Engineer: The target is an F420H(2)-dependent reductase from Amycolatopsis, possibly one domain of it: MSTREEALLDLVGTRTFATLATLRRDGTPQLSTVVYQWDGGVLHVPTTADRAKARNLRRDPRVVAHVAGENGLAYAVLDGMAELSPVSEAPGDETGREMLARFGSFDPQPVDEDRYFRRMVDEQRLIIRLNPTRVYGLAPGELPVPD
The starting binder is a nanobody, numbered sequentially: QVQLVESGGGLVQAGGSLRLSCAVSGRSFNIFALGWFRQAPGKEREFVATITVIEGSTLYADSVKGRFTISRDTAKNMVFLQMNSLKIEDTALYYCAVIEVYNGRRSGPLTRTTYWGQGTQVTVSS
Where does it sit?

Analyst: Its CDR loops cover target strands around Phe17 and Gln37, a helix bearing Phe103, Ser105 and Phe106, and loops bearing Arg15, Arg51 and Pro108. All structures and binding changes here are computed, not measured in a lab.

Engineer: Take that binder as the reference. Its Arg106 grazes the target, while Leu110 packs against the target's Gln37, Phe103 and Phe106. Does Arg106Phe/Leu110Asn bind more tightly?

Analyst: No, predicted binding is weaker. The new phenylalanine finds no steady partner, and Asn110 only hydrogen-bonds to the target's Ser105. Losing nonpolar contact with the aromatic rings probably hurts.

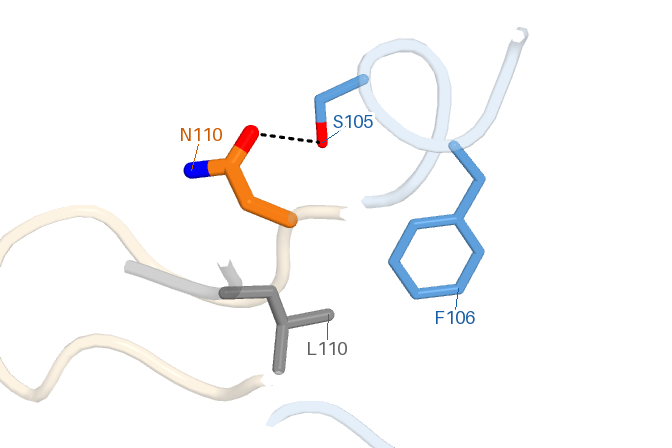
Leu110Asn near Ser105 and Phe106, with the old side chain gray, the new orange and target residues blue. Here and below, any dashes link polar atoms that lie close in one sampled model; the text follows the consensus of the predictions, so the two can differ.

Engineer: Binder Phe29 rests on the target's Arg15 and Glu70, and binder Arg112 bonds to the backbone of Ser105 and Asp107. Is Phe29Ser/Arg112Lys tolerated?

Analyst: Yes, with predicted affinity about unchanged, so the reference stays. Ser29 hydrogen-bonds to Arg15 and Lys112 keeps the Asp107 bond, suggesting neither original side chain is essential.

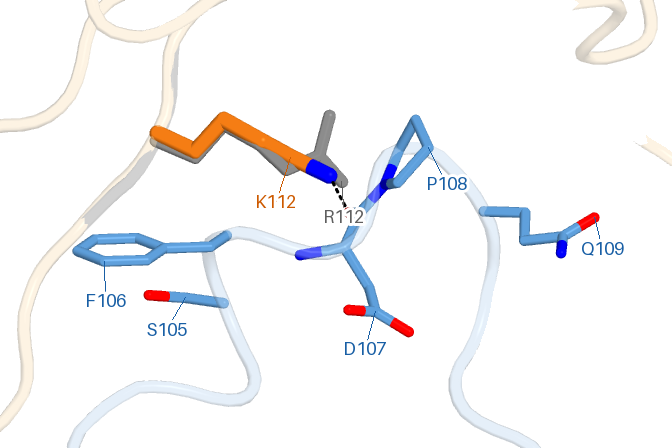
Arg112Lys beside target Ser105, Asp107 and Pro108.

Engineer: Binder Glu55 forms a salt bridge with the target's Arg51, and binder Gly108 bonds through its backbone to Gln37. Does Glu55Lys/Gly108Asp leave binding intact?

Analyst: No, it severely impairs predicted binding, and no reliable pose emerges. Lysine facing arginine could be repulsive, though Asp108 may contribute.

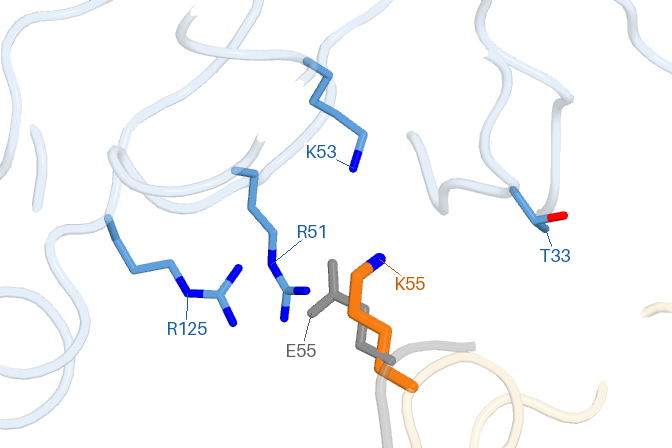
Glu55Lys with target Arg51, Lys53 and Arg125.

Engineer: Binder Asn103 hydrogen-bonds to the target backbone at Arg15, Tyr36 and Trp38, while Arg112 holds Ser105 and Asp107. How does Asn103His/Arg112Glu fare?

Analyst: It is predicted to fare worse. His103 adds packing but loses the Tyr36 bond, and Glu112 only brushes Ser105. Lost backbone bonds may explain it.

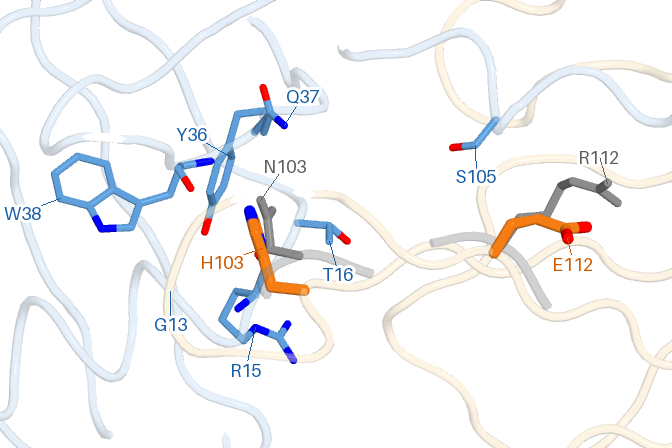
Asn103His/Arg112Glu with target Arg15, Tyr36, Trp38 and Ser105.

Engineer: Phe29Tyr/Asn103Met changes the ring on the target's Arg15 and that same backbone-binding asparagine. Does it hold on as well?

Analyst: No, far less well in the prediction, with no dependable pose. Methionine cannot reproduce the amide's hydrogen bonds, a plausible cause.

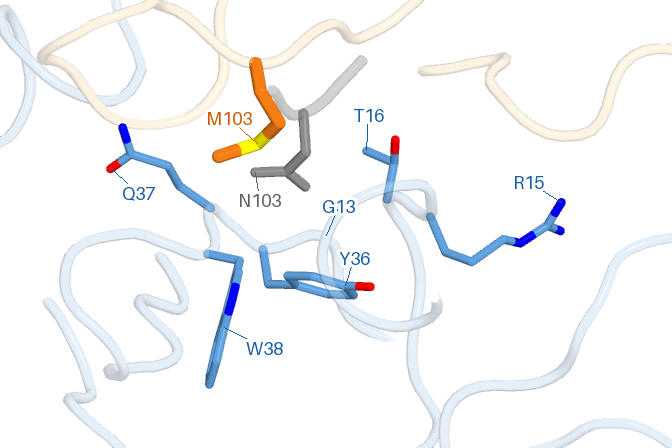
Asn103Met, laid onto the earlier pose, near target Arg15, Tyr36 and Trp38.

Engineer: Binder Phe32 packs against the target's Val35 and Phe106, and Gly108 bonds to Gln37. Does Phe32Pro/Gly108Arg bind more tightly?

Analyst: No, modelled binding is much weaker and the placement uncertain. Proline may distort CDR1, or arginine may fit poorly near Gln37.

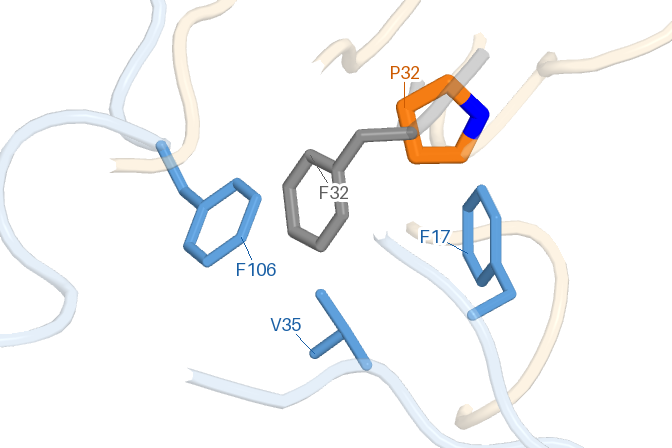
Phe32Pro with target Phe17, Val35 and Phe106.

Engineer: Binder Pro109 skims the target's Gln37, and Asn103 makes its backbone bonds. Is Asn103Met/Pro109Ile tolerated?

Analyst: No, predicted affinity drops sharply, without a trustworthy pose. Both Met103 mutants behave this way, which casts suspicion on methionine without clearing isoleucine.

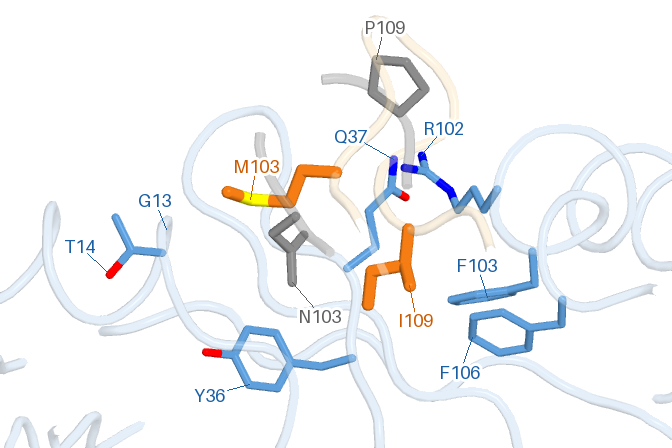
Asn103Met/Pro109Ile, laid onto the earlier pose, near target Tyr36, Gln37 and Phe106.

Engineer: Binder Arg105 lightly touches the target's Asp10, Gly13 and Thr14, as Pro109 does Gln37. Does Arg105Pro/Pro109Leu leave binding intact?

Analyst: Yes, it improves predicted binding and becomes the reference. The pose shifts, and Leu109 packs against the target's Gln37, Phe103 and Phe106, with backbone bonds to Arg102 and Ser105. Leucine likely suits this aromatic patch, while Pro105, lacking steady contact, may shape the loop.

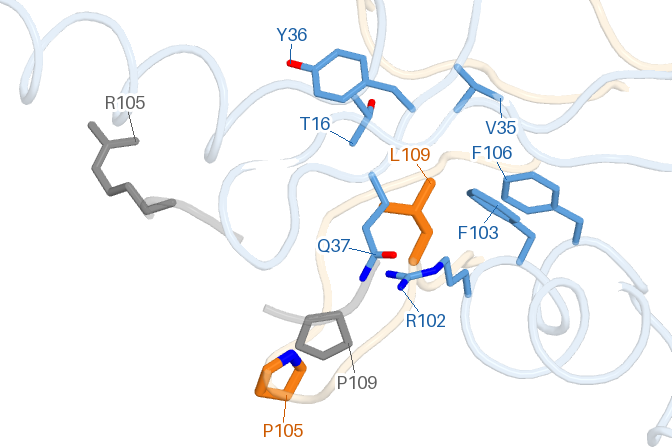
Arg105Pro/Pro109Leu, with the old binder laid onto the new pose, near target Gln37, Phe103 and Phe106.

Engineer: Binder Phe32 now leans on the target's Phe106, and Gly108 grazes Gln37, Ala101 and Arg102. How does Phe32Val/Gly108Val fare?

Analyst: Far worse, by prediction. Val32 reaches the target's Phe17 and Phe106, but Val108 has no stable contact, the pose moves, and Leu109 leaves Gln37. Valine's branching near the backbone may disturb either loop.

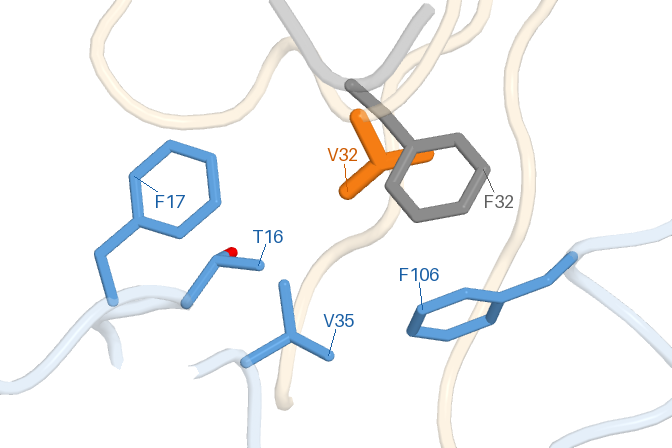
Phe32Val with target Phe17, Val35 and Phe106.

Engineer: Binder Asn103 now bonds to the target backbone at Gly13 and Arg15, and Leu109 occupies the aromatic patch. Does Asn103His/Leu109Trp hold on as well?

Analyst: No, it is expected to hold far less well, and no convincing pose appears. Tryptophan may be too bulky, and histidine may disrupt the backbone bonds.

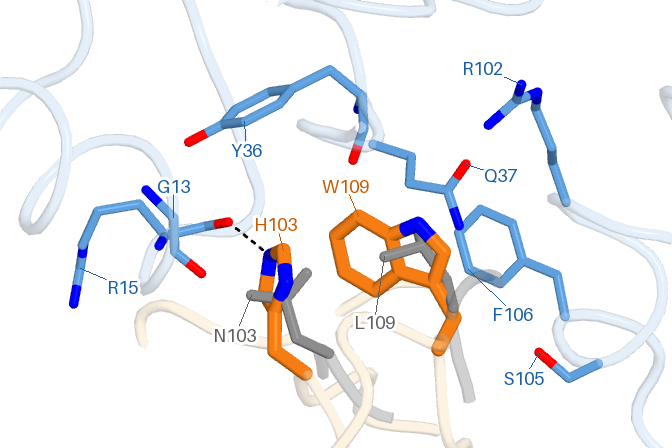
Asn103His/Leu109Trp with target Gly13, Arg15, Gln37 and Phe106.

Engineer: Binder Ile31 brushes the target's Phe17, while Leu109 sits against Phe103 and Phe106. Does Ile31Pro/Leu109Ile bind more tightly?

Analyst: No, computed binding is much weaker, with the pose unresolved. Isoleucine is as nonpolar as leucine, so shape may matter, unless proline's effect on CDR1 dominates.

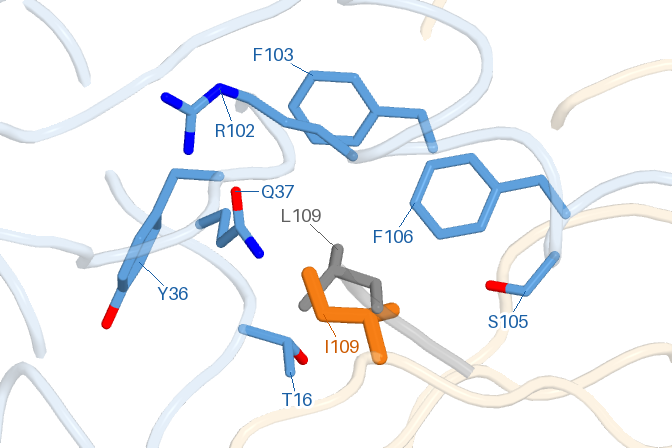
Leu109Ile with target Gln37, Phe103 and Phe106.

Engineer: Ile31Met/Gly108Leu changes residues that lightly touch the target, at Phe17 and around Gln37 respectively. Is it tolerated?

Analyst: Yes, predicted affinity even improves, making this the reference. Both new residues remain peripheral, so their contacts don't explain the gain. Elsewhere, binder Ser107 gains a bond to the target's Trp38 backbone. Position 108 evidently need not be glycine.

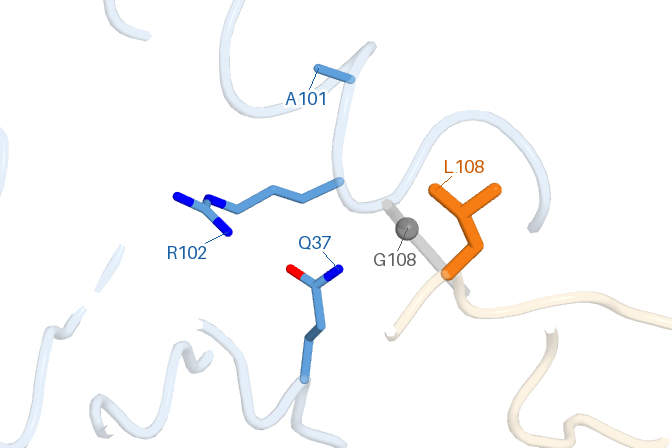
Gly108Leu with target Gln37, Ala101 and Arg102.

Engineer: Binder Leu59 packs against the target's Asp107, Pro108 and Arg119, and Leu109 against the aromatic patch. Does Leu59Arg/Leu109Val leave binding intact?

Analyst: No, predicted binding is badly impaired. Arg59 gains a salt bridge to Asp107 but approaches the positive Arg119, and Val109 loses both phenylalanines. Repulsion and shorter reach could each contribute.

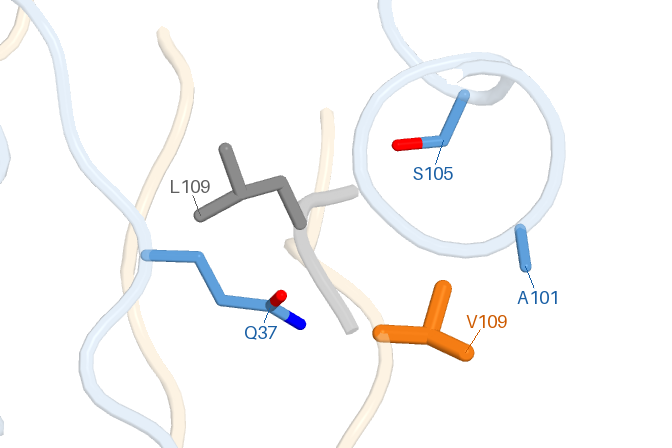
Leu109Val, with the old binder laid onto the new pose, near target Gln37, Ala101 and Ser105.

Engineer: Binder Phe29 now just skims the target's Arg15 and Phe17, while Phe32 rests on Phe106. How does Phe29Asp/Phe32Leu fare?

Analyst: It is predicted to fare better and becomes the reference. Asp29 forms a salt bridge with Arg15, Leu32 keeps the Phe106 contact, and binder Val101 reaches that ring too. The charge pair is a plausible reason, though neither mutation is isolated.

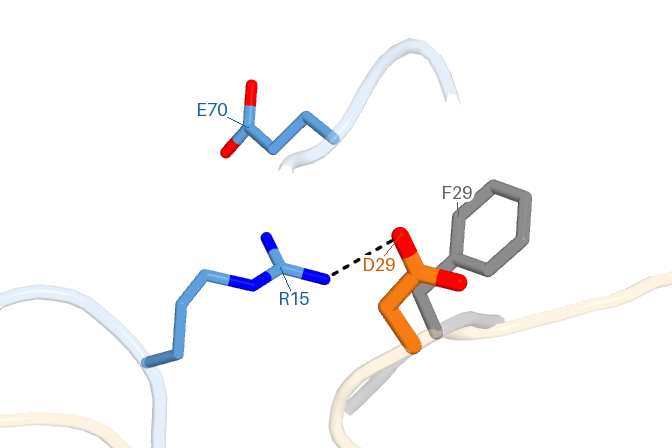
Phe29Asp with target Arg15 and Glu70.

Engineer: Binder Glu55 now contacts the target's Arg51 and forms a salt bridge with Arg125, while Leu109 remains on the aromatic patch. Does Glu55Asp/Leu109Thr hold on as well?

Analyst: No, far less well in the model. Asp55 loses Arg125, and Thr109 hydrogen-bonds to Gln37 but gives up the target's Phe103. Both replacements may be too short.

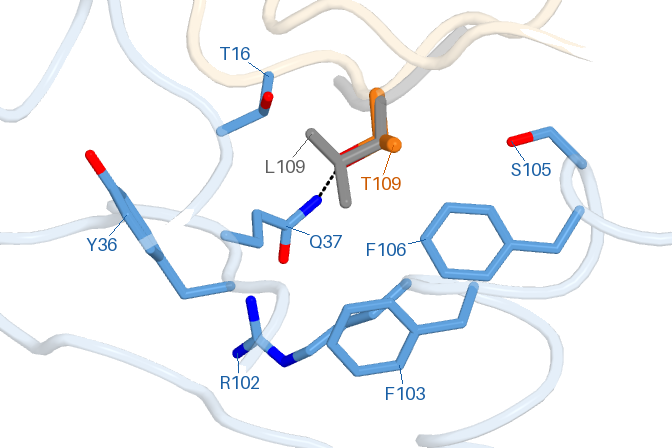
Leu109Thr with target Gln37, Phe103 and Phe106.

Engineer: Binder Leu32 lies on the target's Phe106, and Glu55 spans Arg51 and Arg125. Does Leu32Tyr/Glu55Asp bind more tightly?

Analyst: No, predicted binding is weaker. Tyr32 retains Phe106, and Asp55 pairs with Arg51 but again misses Arg125. Glutamate's extra length probably helps, though tyrosine may also carry a cost.

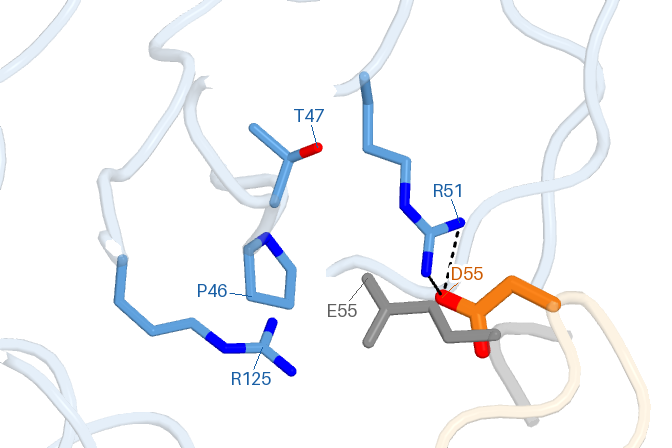
Glu55Asp with target Arg51 and Arg125.

Engineer: Which design comes out best?

Analyst: The one carrying Phe29Asp/Ile31Met/Phe32Leu/Arg105Pro/Gly108Leu/Pro109Leu, with a confidently modelled interface and far better predicted binding than the start: QVQLVESGGGLVQAGGSLRLSCAVSGRSDNMLALGWFRQAPGKEREFVATITVIEGSTLYADSVKGRFTISRDTAKNMVFLQMNSLKIEDTALYYCAVIEVYNGPRSLLLTRTTYWGQGTQVTVSS

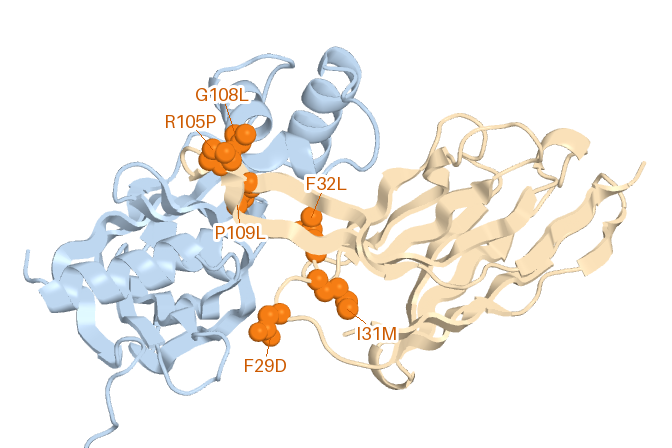
The final complex, with the target pale blue, the binder pale orange and the changed side chains as orange spheres.

Engineer: What does this target want from a binder?

Analyst: The predictions favor a nonpolar center: binder Leu109 against the target's Gln37, Phe103 and Phe106, with Leu32 and Val101 also on Phe106. Binder Ile54 covers the target's Phe17, Thr33 and Val34, while Phe47, Thr50 and Leu59 surround the target's Pro108.

Around that center, they favor binder Asn103 bonding to the target backbone from Gly13 to Arg15, and small polar Ser107 and Thr111 bonding to the backbone at Trp38 and Ser105. Acidic binder residues meet the target's arginines: Asp29 with Arg15, Glu55 with Arg125, and Asp62 with Arg115.

They disfavor replacing binder Asn103 with histidine or methionine, shortening Glu55 or reversing its charge, putting arginine at 59 or proline at 31 or 32, and exchanging Leu109 for bulkier or beta-branched residues. Because every mutant pairs two mutations, each individual preference remains an inference.